Variants of a minibinder against a WXG100 family protein

The target was a WXG100 family type VII secretion target from Mycobacteriaceae.

Target sequence: MTISQVLASRPAQLAAAAAEVGAAANDLGNQIARERLQLTRLASDWRGSASDTAQTHANEMFGDQELYRDRLTSLQTAMASGGATLDGIRTRLSQLVSSPEADLFDISDDGRVALGWRLKLLVAAYPVLAMKWGMRRLALQTAIQTVLAEFDAADKATADKMNRIQQGLVGHG

Starting binder sequence: MSLIGELEIIYKEYLSTVKNKKLRKKIRKAFKKFFKDAKKAEGKISPSELVKRFFAIRNYFKSLE

Modelled complex:
Amino acid sequence: MTISQVLASRPAQLAAAAAEVGAAANDLGNQIARERLQLTRLASDWRGSASDTAQTHANEMFGDQELYRDRLTSLQTAMASGGATLDGIRTRLSQLVSSPEADLFDISDDGRVALGWRLKLLVAAYPVLAMKWGMRRLALQTAIQTVLAEFDAADKATADKMNRIQQGLVGHG
Amino acid sequence: MSLIGELEIIYKEYLSTVKNKKLRKKIRKAFKKFFKDAKKAEGKISPSELVKRFFAIRNYFKSLE
């Protein structure tokens, strides 16, 4: 992952998609509730062995639909959690590269950090400062590279979780 | 130590290398104003701009030597 890729990412789009999945789950839950009520009313007017068999099959069908709804809710949760985690990491990266001290450094898109032109002038004029600014360069580089690695890992973990849940959804329908 | 503190050390070191007494007086006056302005503007101008302005002043006076 590069700084440009992370900063251009839109974790809010994953959260918006999570809300849409949640709305779909709610709509399905409402539909199941209406259909259960209709079949309960039909069953009260129709009694016997055939009615008992029909109710058994209907309850199995409703259970399958409820399991599907529950998997949609799980997908919503995974998408919302992943979006929040990625947005937090993106914000931390933005804060690192936009900090006042970062202005003194040249930051490459791959997370490598070098002394900027002004710092090179400063150290050339007073070489005793080379150790201090060299240490701060390394600290900034390490912080940036760590955040880039955290974003990549969180992105992959989110995708893997969503894929497992989605495979369950395909299995039902 | 602050960035302004580091520049003050560099200024004092530069001033010590200037032998012309009339020029030293001009340099001291210019940098007194620079540091006064820099402390007032702290947080309002970027660190890179501050360093740029410091060396612009120093390089001007070195050209007069």
């Amino acid at each position: 992952m590069t700084i440009s890729q992370v900063l251009a990412s839109r974790p809010a789009q994953l959260a918006a998609a999570a809300a849409e999945v949640g709305a779909a789950a709610n709509d399905l839950g409402n539909q199941i509730a209406r259909e259960r009520l209709q079949l309960t009313r039909l069953a009260s007017d129709w009694r016997g062995s055939a009615s008992d068999t029909a109710q058994t099959h209907a309850n199995e069908m409703f259970g399958d639909q409820e399991l599907y709804r529950d998997r949609l809710t799980s997908l919503q949760t995974a998408m919302a959690s992943g979006g929040a985690t990625l947005d937090g990491i993106r914000t931390r990266l933005s804060q690192l590269v936009s900090s006042p001290e970062a202005d003194l450094f040249d930051i490459s898109d791959d997370g490598r950090v070098a002394l900027g032109w002004r710092l090179k002038l400063l150290v050339a004029a007073y070489p005793v400062l080379a150790m201090k600014w060299g240490m701060r360069r390394l600290a900034l580089q390490t912080a940036i590279q760590t955040v880039l690695a955290e974003f990549d890992a969180a992105d992959k973990a989110t995708a893997d979780k969503m894929n497992r849940i989605q495979q369950g959804l395909v299995g039902h329908g | 130590m602050s960035l302004i503190g580091e520049l003050e050390i560099i200024y004092k070191e530069y001033l010590s290398t200037v032998k012309n007494k009339k020029l030293r007086k001009k340099i001291r006056k210019a940098f007194k104003k620079f540091f006064k302005d820099a402390k007032k503007a702290e947080g309002k101008i970027s660190p890179s701009e501050l360093v740029k302005r410091f060396f612009a002043i120093r390089n001007y006076f070195k050209s007069l030597e």

Every structure and binding outcome described here came from prediction, and none was measured.

The first round made the replacement Phe55→Leu in the binder's third helix, where the phenylalanine lay against the target's Leu121, Leu122 and Ala125. Predicted binding improved, and the replacement was kept. Leucine held on to Leu121 and Leu122, while the binder's Leu7 and Val51 also reached Leu122 and its Ile10 shifted toward the target's Leu129. The smaller side chain may have let the helices settle together more comfortably.

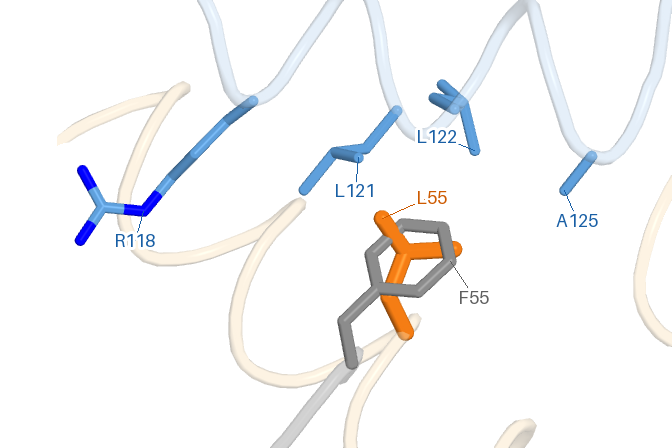
Phe55→Leu, with the old side chain in gray, the new one in orange, and the target's Arg118, Leu121, Leu122 and Ala125 in blue. Throughout, dashed lines are the polar contacts of just the one model drawn; the description keeps to bonds found in a majority of the models.

Next came Lys52→Tyr, one turn away. The lysine had rested against the target's Arg118, putting like charges close together. Computed binding went up, and this became the best design so far. Tyrosine lay against the target's Trp117 and Arg118, and the binder's Glu49 gained a salt bridge to that arginine. Relief of charge repulsion probably helped.

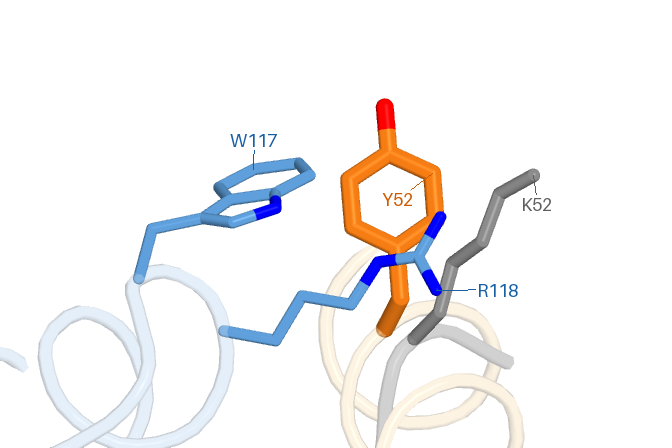
Lys52→Tyr beside the target's Trp117 and Arg118.

Round three tried Arg58→Tyr farther along the third helix, where arginine touched and hydrogen-bonded to the target's Tyr126. Predicted binding was reduced, so arginine stayed. The new ring still touched Tyr126 but made no hydrogen bond, which may explain the loss.

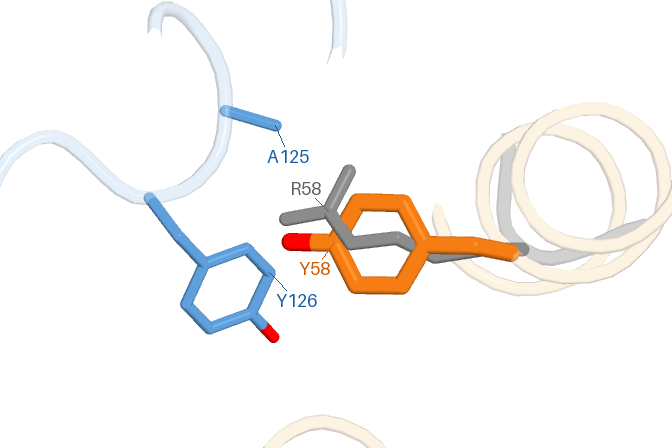
Arg58→Tyr with the target's Ala125 and Tyr126.

Pro47→Arg changed the start of that helix, where proline nestled against the target's Pro100, Asp103 and Leu104. Computed binding went down, and proline was retained. The binder adopted a different pose, with arginine forming salt bridges to the target's Asp152 and Asp155. A long, charged side chain apparently could not reproduce the compact ring's fit.

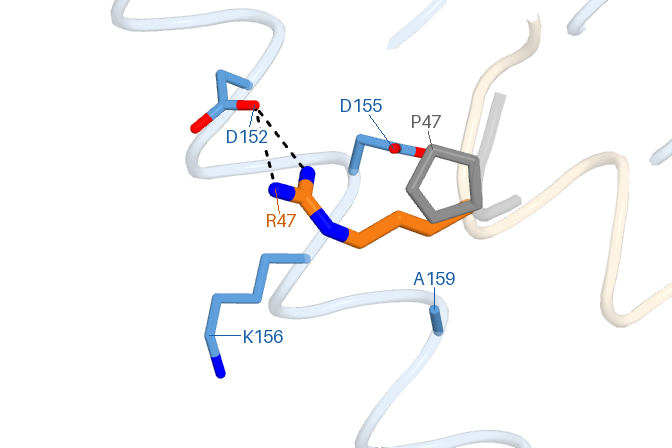
Pro47→Arg near the target's Asp152, Asp155 and Lys156, with the old binder laid onto the new pose.

Round five paired Met1→Asp, at the binder's tip, with Glu6→Tyr in its first helix. Methionine had grazed the target's Lys132, and glutamate had formed a salt bridge with it. Predicted binding fell sharply, and neither was kept. Asp1 took over the salt bridge, while Tyr6 leaned on the target's Leu129 and Lys132. Losing the acid at position 6 may have hurt, though the two effects were not separated.

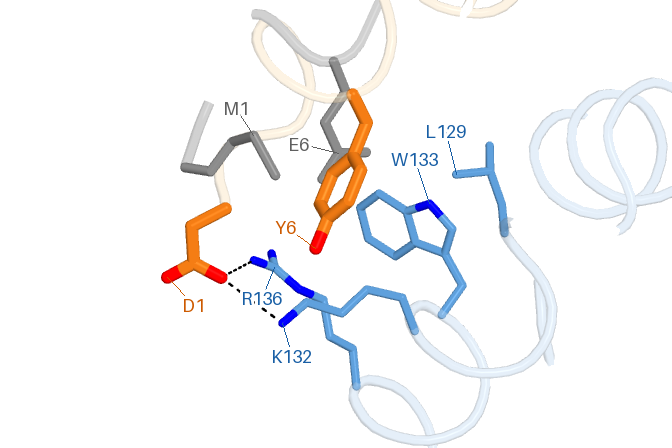
Met1→Asp and Glu6→Tyr with the target's Leu129, Lys132, Trp133 and Arg136.

Ile10→Trp in the first helix then came with Ser48→Trp in the third. Isoleucine had touched the target's Tyr126, while serine hydrogen-bonded to its Asp103 and touched Arg118. Computed binding was greatly reduced, and the pair was dropped. The binder could no longer be placed reliably, perhaps because one or both bulky rings crowded the interface.

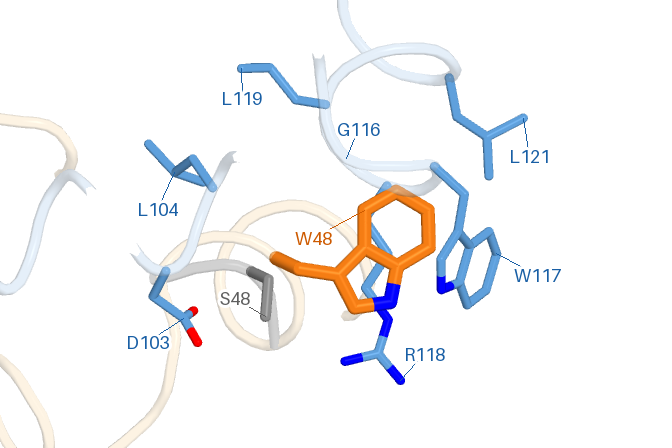
Ser48→Trp near the target's Asp103, Leu104 and Arg118, with the variant laid onto the earlier pose.

Round seven made Arg58→Trp, replacing the binder's hydrogen-bond partner for the target's Tyr126. Predicted binding went down steeply, so arginine remained. Tryptophan touched the target's Ala125 instead. Both aromatic replacements had lost the hydrogen bond, suggesting that it mattered more here than a broad ring surface.

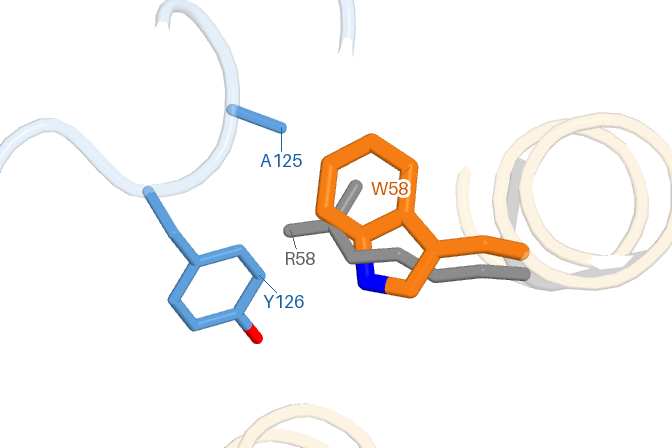
Arg58→Trp beside the target's Ala125 and Tyr126.

Round eight combined Ile27→Val and Tyr52→Asp. The isoleucine, in the binder's second helix, had no consistent target contact, while the tyrosine lay against the target's Trp117 and Arg118. Predicted binding improved, and both entered the best design so far. Valine made no consistent contact either, but aspartate formed a salt bridge with Arg118, replacing the one from the binder's Glu49. Charge pairing was a plausible reason, although neither replacement was tried alone.

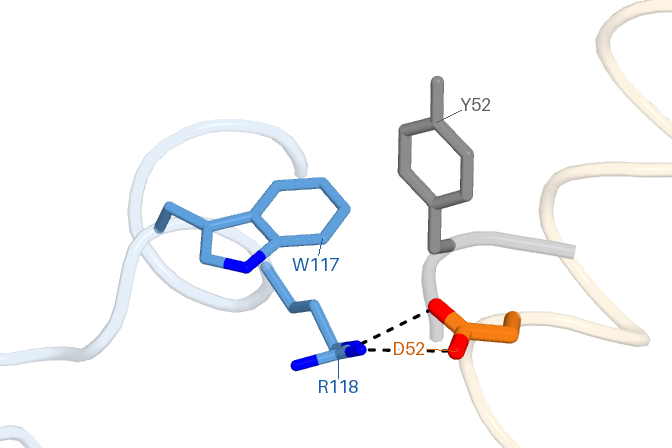
Tyr52→Asp with the target's Trp117 and Arg118.

Phe54→Asn altered a third-helix residue that only brushed the target's Leu122. Computed binding dropped sharply, and phenylalanine stayed. Asparagine made no lasting target contact, and the binder's Ile10 and Val51 lost touch with the target's Trp133 and Leu104, respectively. The ring's own faint contact hardly explained this, so it may have been supporting its neighbours.

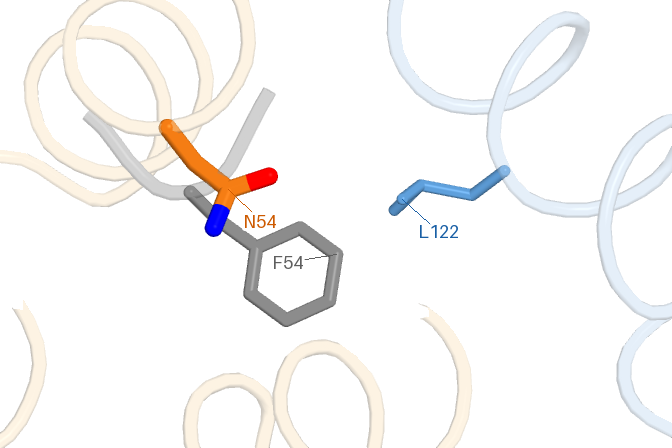
Phe54→Asn near the target's Leu122.

Round ten tried Ile10→Gln. By then this first-helix isoleucine sat among the target's Leu122, Tyr126, Leu129 and Trp133. Predicted binding was much reduced, and the replacement was set aside. No dependable pose emerged. A polar amide was probably costly to bury among those aliphatic and aromatic side chains.

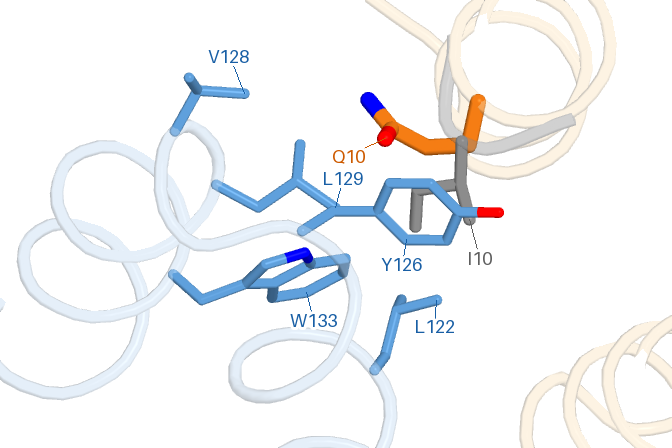
Ile10→Gln with the target's Leu122, Tyr126, Leu129 and Trp133.

Ile10→Met and Ser48→Gln followed together, changing the isoleucine in that hydrophobic patch and the serine that hydrogen-bonded to the target's Asp103 and Arg118. Computed binding fell a long way, and neither was carried forward. In a different pose, methionine only skimmed the target's Leu104 and Arg118, while glutamine bonded to the backbone of its Val128. Either longer side chain could have upset the original fit.

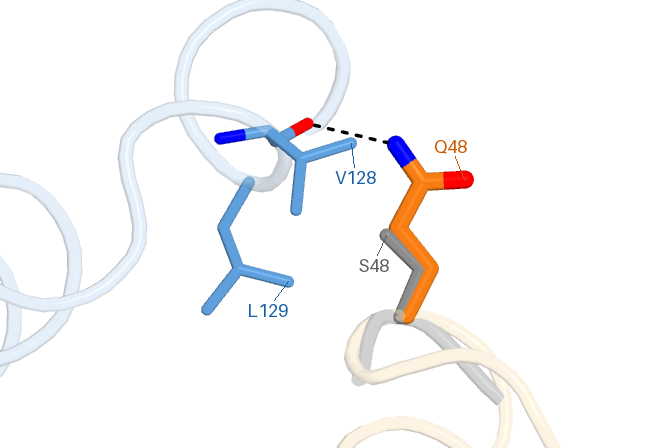
Ser48→Gln near the target's Val128 and Leu129, with the old binder laid onto the new pose.

Round twelve joined Leu7→Asp in the first helix with Ser46→Tyr in the loop before the third. Leucine had lightly touched the target's Leu122, and serine its Asp103. Predicted binding went down markedly, and both were discarded. Tyrosine reached the target's Pro100 and Asp103, but aspartate found no steady partner, and the binder's Glu6 lost a salt bridge to the target's Arg136. A charge beside the hydrophobic patch may have been costly, though the tyrosine could also have contributed.

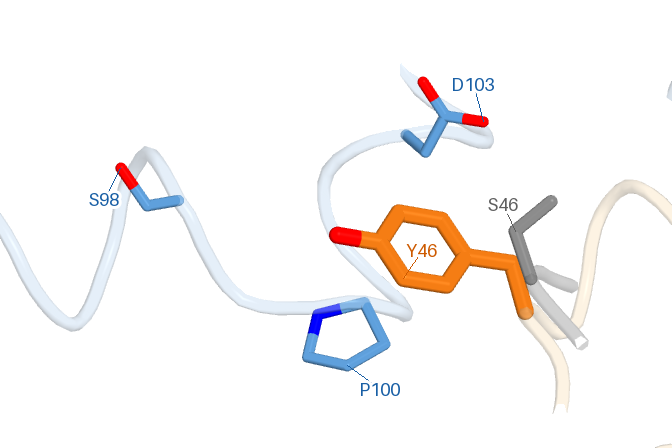
Ser46→Tyr beside the target's Ser98, Pro100 and Asp103.

Glu6→Ala shortened a first-helix residue that lay against the target's Leu129 and Trp133, hydrogen-bonded to that tryptophan and paired with Arg136. The reduction in computed binding was large, so glutamate stayed. Alanine kept only the Leu129 contact, suggesting that the acid's polar interactions were important.

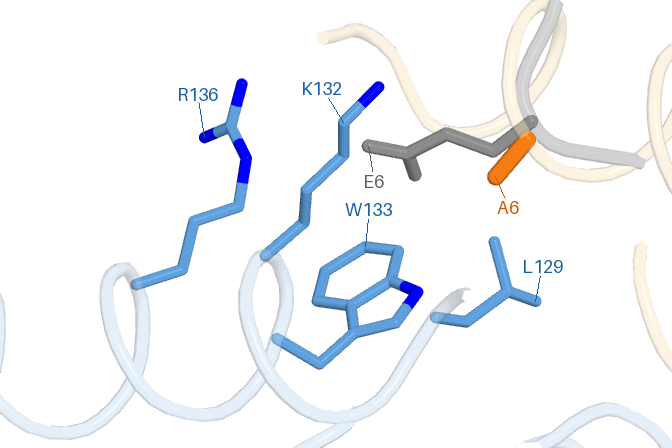
Glu6→Ala with the target's Leu129, Lys132, Trp133 and Arg136.

Round fourteen made Leu7→Arg and Leu55→Arg. Both binder leucines had glancing contact with the target's Leu122, and Leu55 also with its Leu121. Predicted binding fell steeply, and the leucines were retained. No reliable arrangement of the complex was found. One or both positive charges probably suited this nonpolar surface poorly, especially with the target's Arg118 nearby.

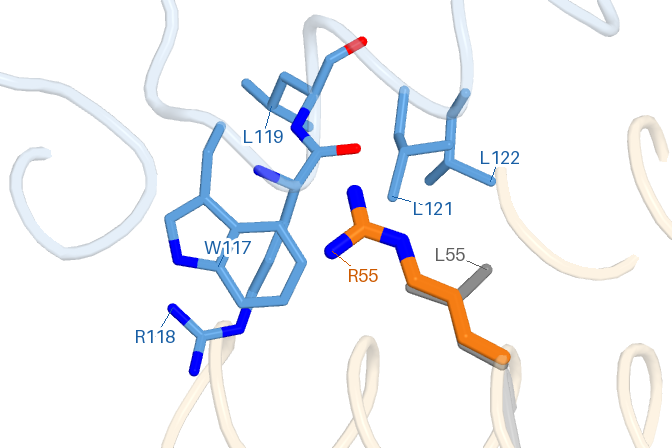
Leu55→Arg near the target's Arg118, Leu121 and Leu122, with the variant laid onto the earlier pose.

Ile10→Asn returned to the binder residue seated among the target's Leu122, Tyr126, Leu129 and Trp133. Computed binding was greatly reduced, leaving isoleucine in place. Asparagine hydrogen-bonded to the backbone of Leu122, but that apparently could not repay the lost hydrophobic packing.

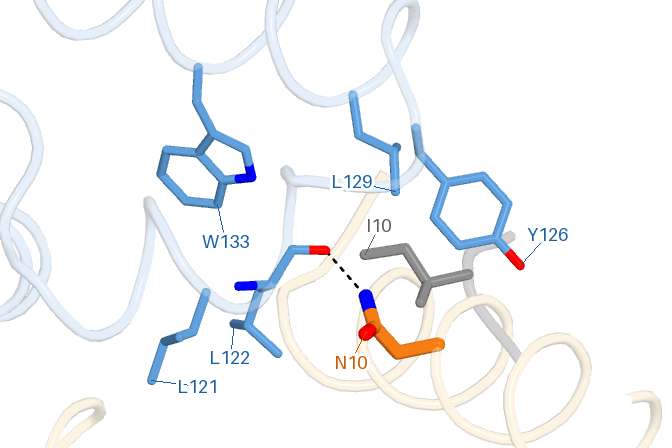
Ile10→Asn with the target's Leu122, Tyr126, Leu129 and Trp133.

Round sixteen tried Pro47→Met, where the proline met the target's Pro100, Asp103 and Leu104. Predicted binding dropped heavily, and proline remained. Methionine kept Pro100 and Leu104 but traded Asp103 for the target's Glu101. Farther away, the binder's Met1 and Glu6 lost their bonds to the target's Arg136. Proline's rigid ring may have helped position the whole interface.

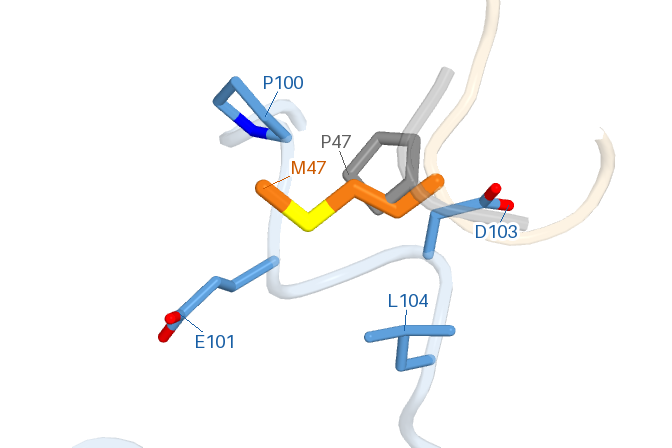
Pro47→Met beside the target's Pro100, Glu101, Asp103 and Leu104.

Glu6→Asp shortened the binder acid that engaged the target's Leu129, Trp133 and Arg136. Predicted binding was essentially unchanged, and the best design so far kept glutamate. Aspartate preserved the packing and the hydrogen bond to Trp133, and formed its salt bridge with the target's Lys132 instead. Either acid seemed able to find a positive partner here.

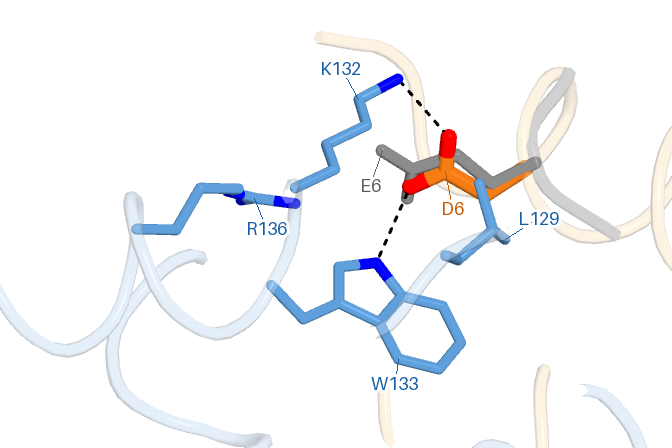
Glu6→Asp with the target's Leu129, Lys132, Trp133 and Arg136.

The best design overall differed from the start by Ile27→Val, Lys52→Asp and Phe55→Leu, and its predicted binding was greatly improved.

Final binder sequence: MSLIGELEIIYKEYLSTVKNKKLRKKVRKAFKKFFKDAKKAEGKISPSELVDRFLAIRNYFKSLE

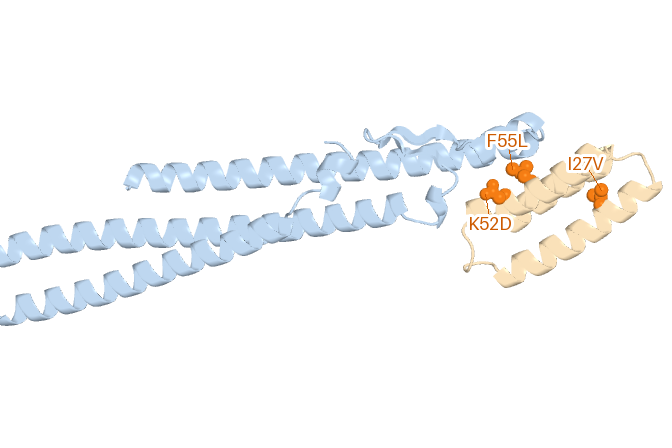
The whole final complex, with the target in pale blue, the binder in pale orange and the side chains that differ from the start as orange spheres.

The predictions favored a binder that met this target with its first and third helices. On the first, they favored isoleucine at position 10, against the target's Leu122, Tyr126, Leu129 and Trp133, and an acid at position 6, bonding to the target's Trp133 and a nearby positive residue. On the third, they favored proline at 47 against the target's Pro100, Asp103 and Leu104, phenylalanine at 54, leucine over phenylalanine at 55, and arginine at 58 to hydrogen-bond with the target's Tyr126. They also leaned toward a small serine at 48 beside the target's Asp103 and an aspartate at 52 facing its Arg118, although both preferences rested on paired replacements.

The predictions disfavored lysine at binder position 52, polar amides at 10 or 54, aromatic rings at 58, long side chains at 47 and loss of the acid at 6. Less certainly, they argued against extra bulk at 10 or 48 and against charges at 7 or 55, beside the target's hydrophobic surface.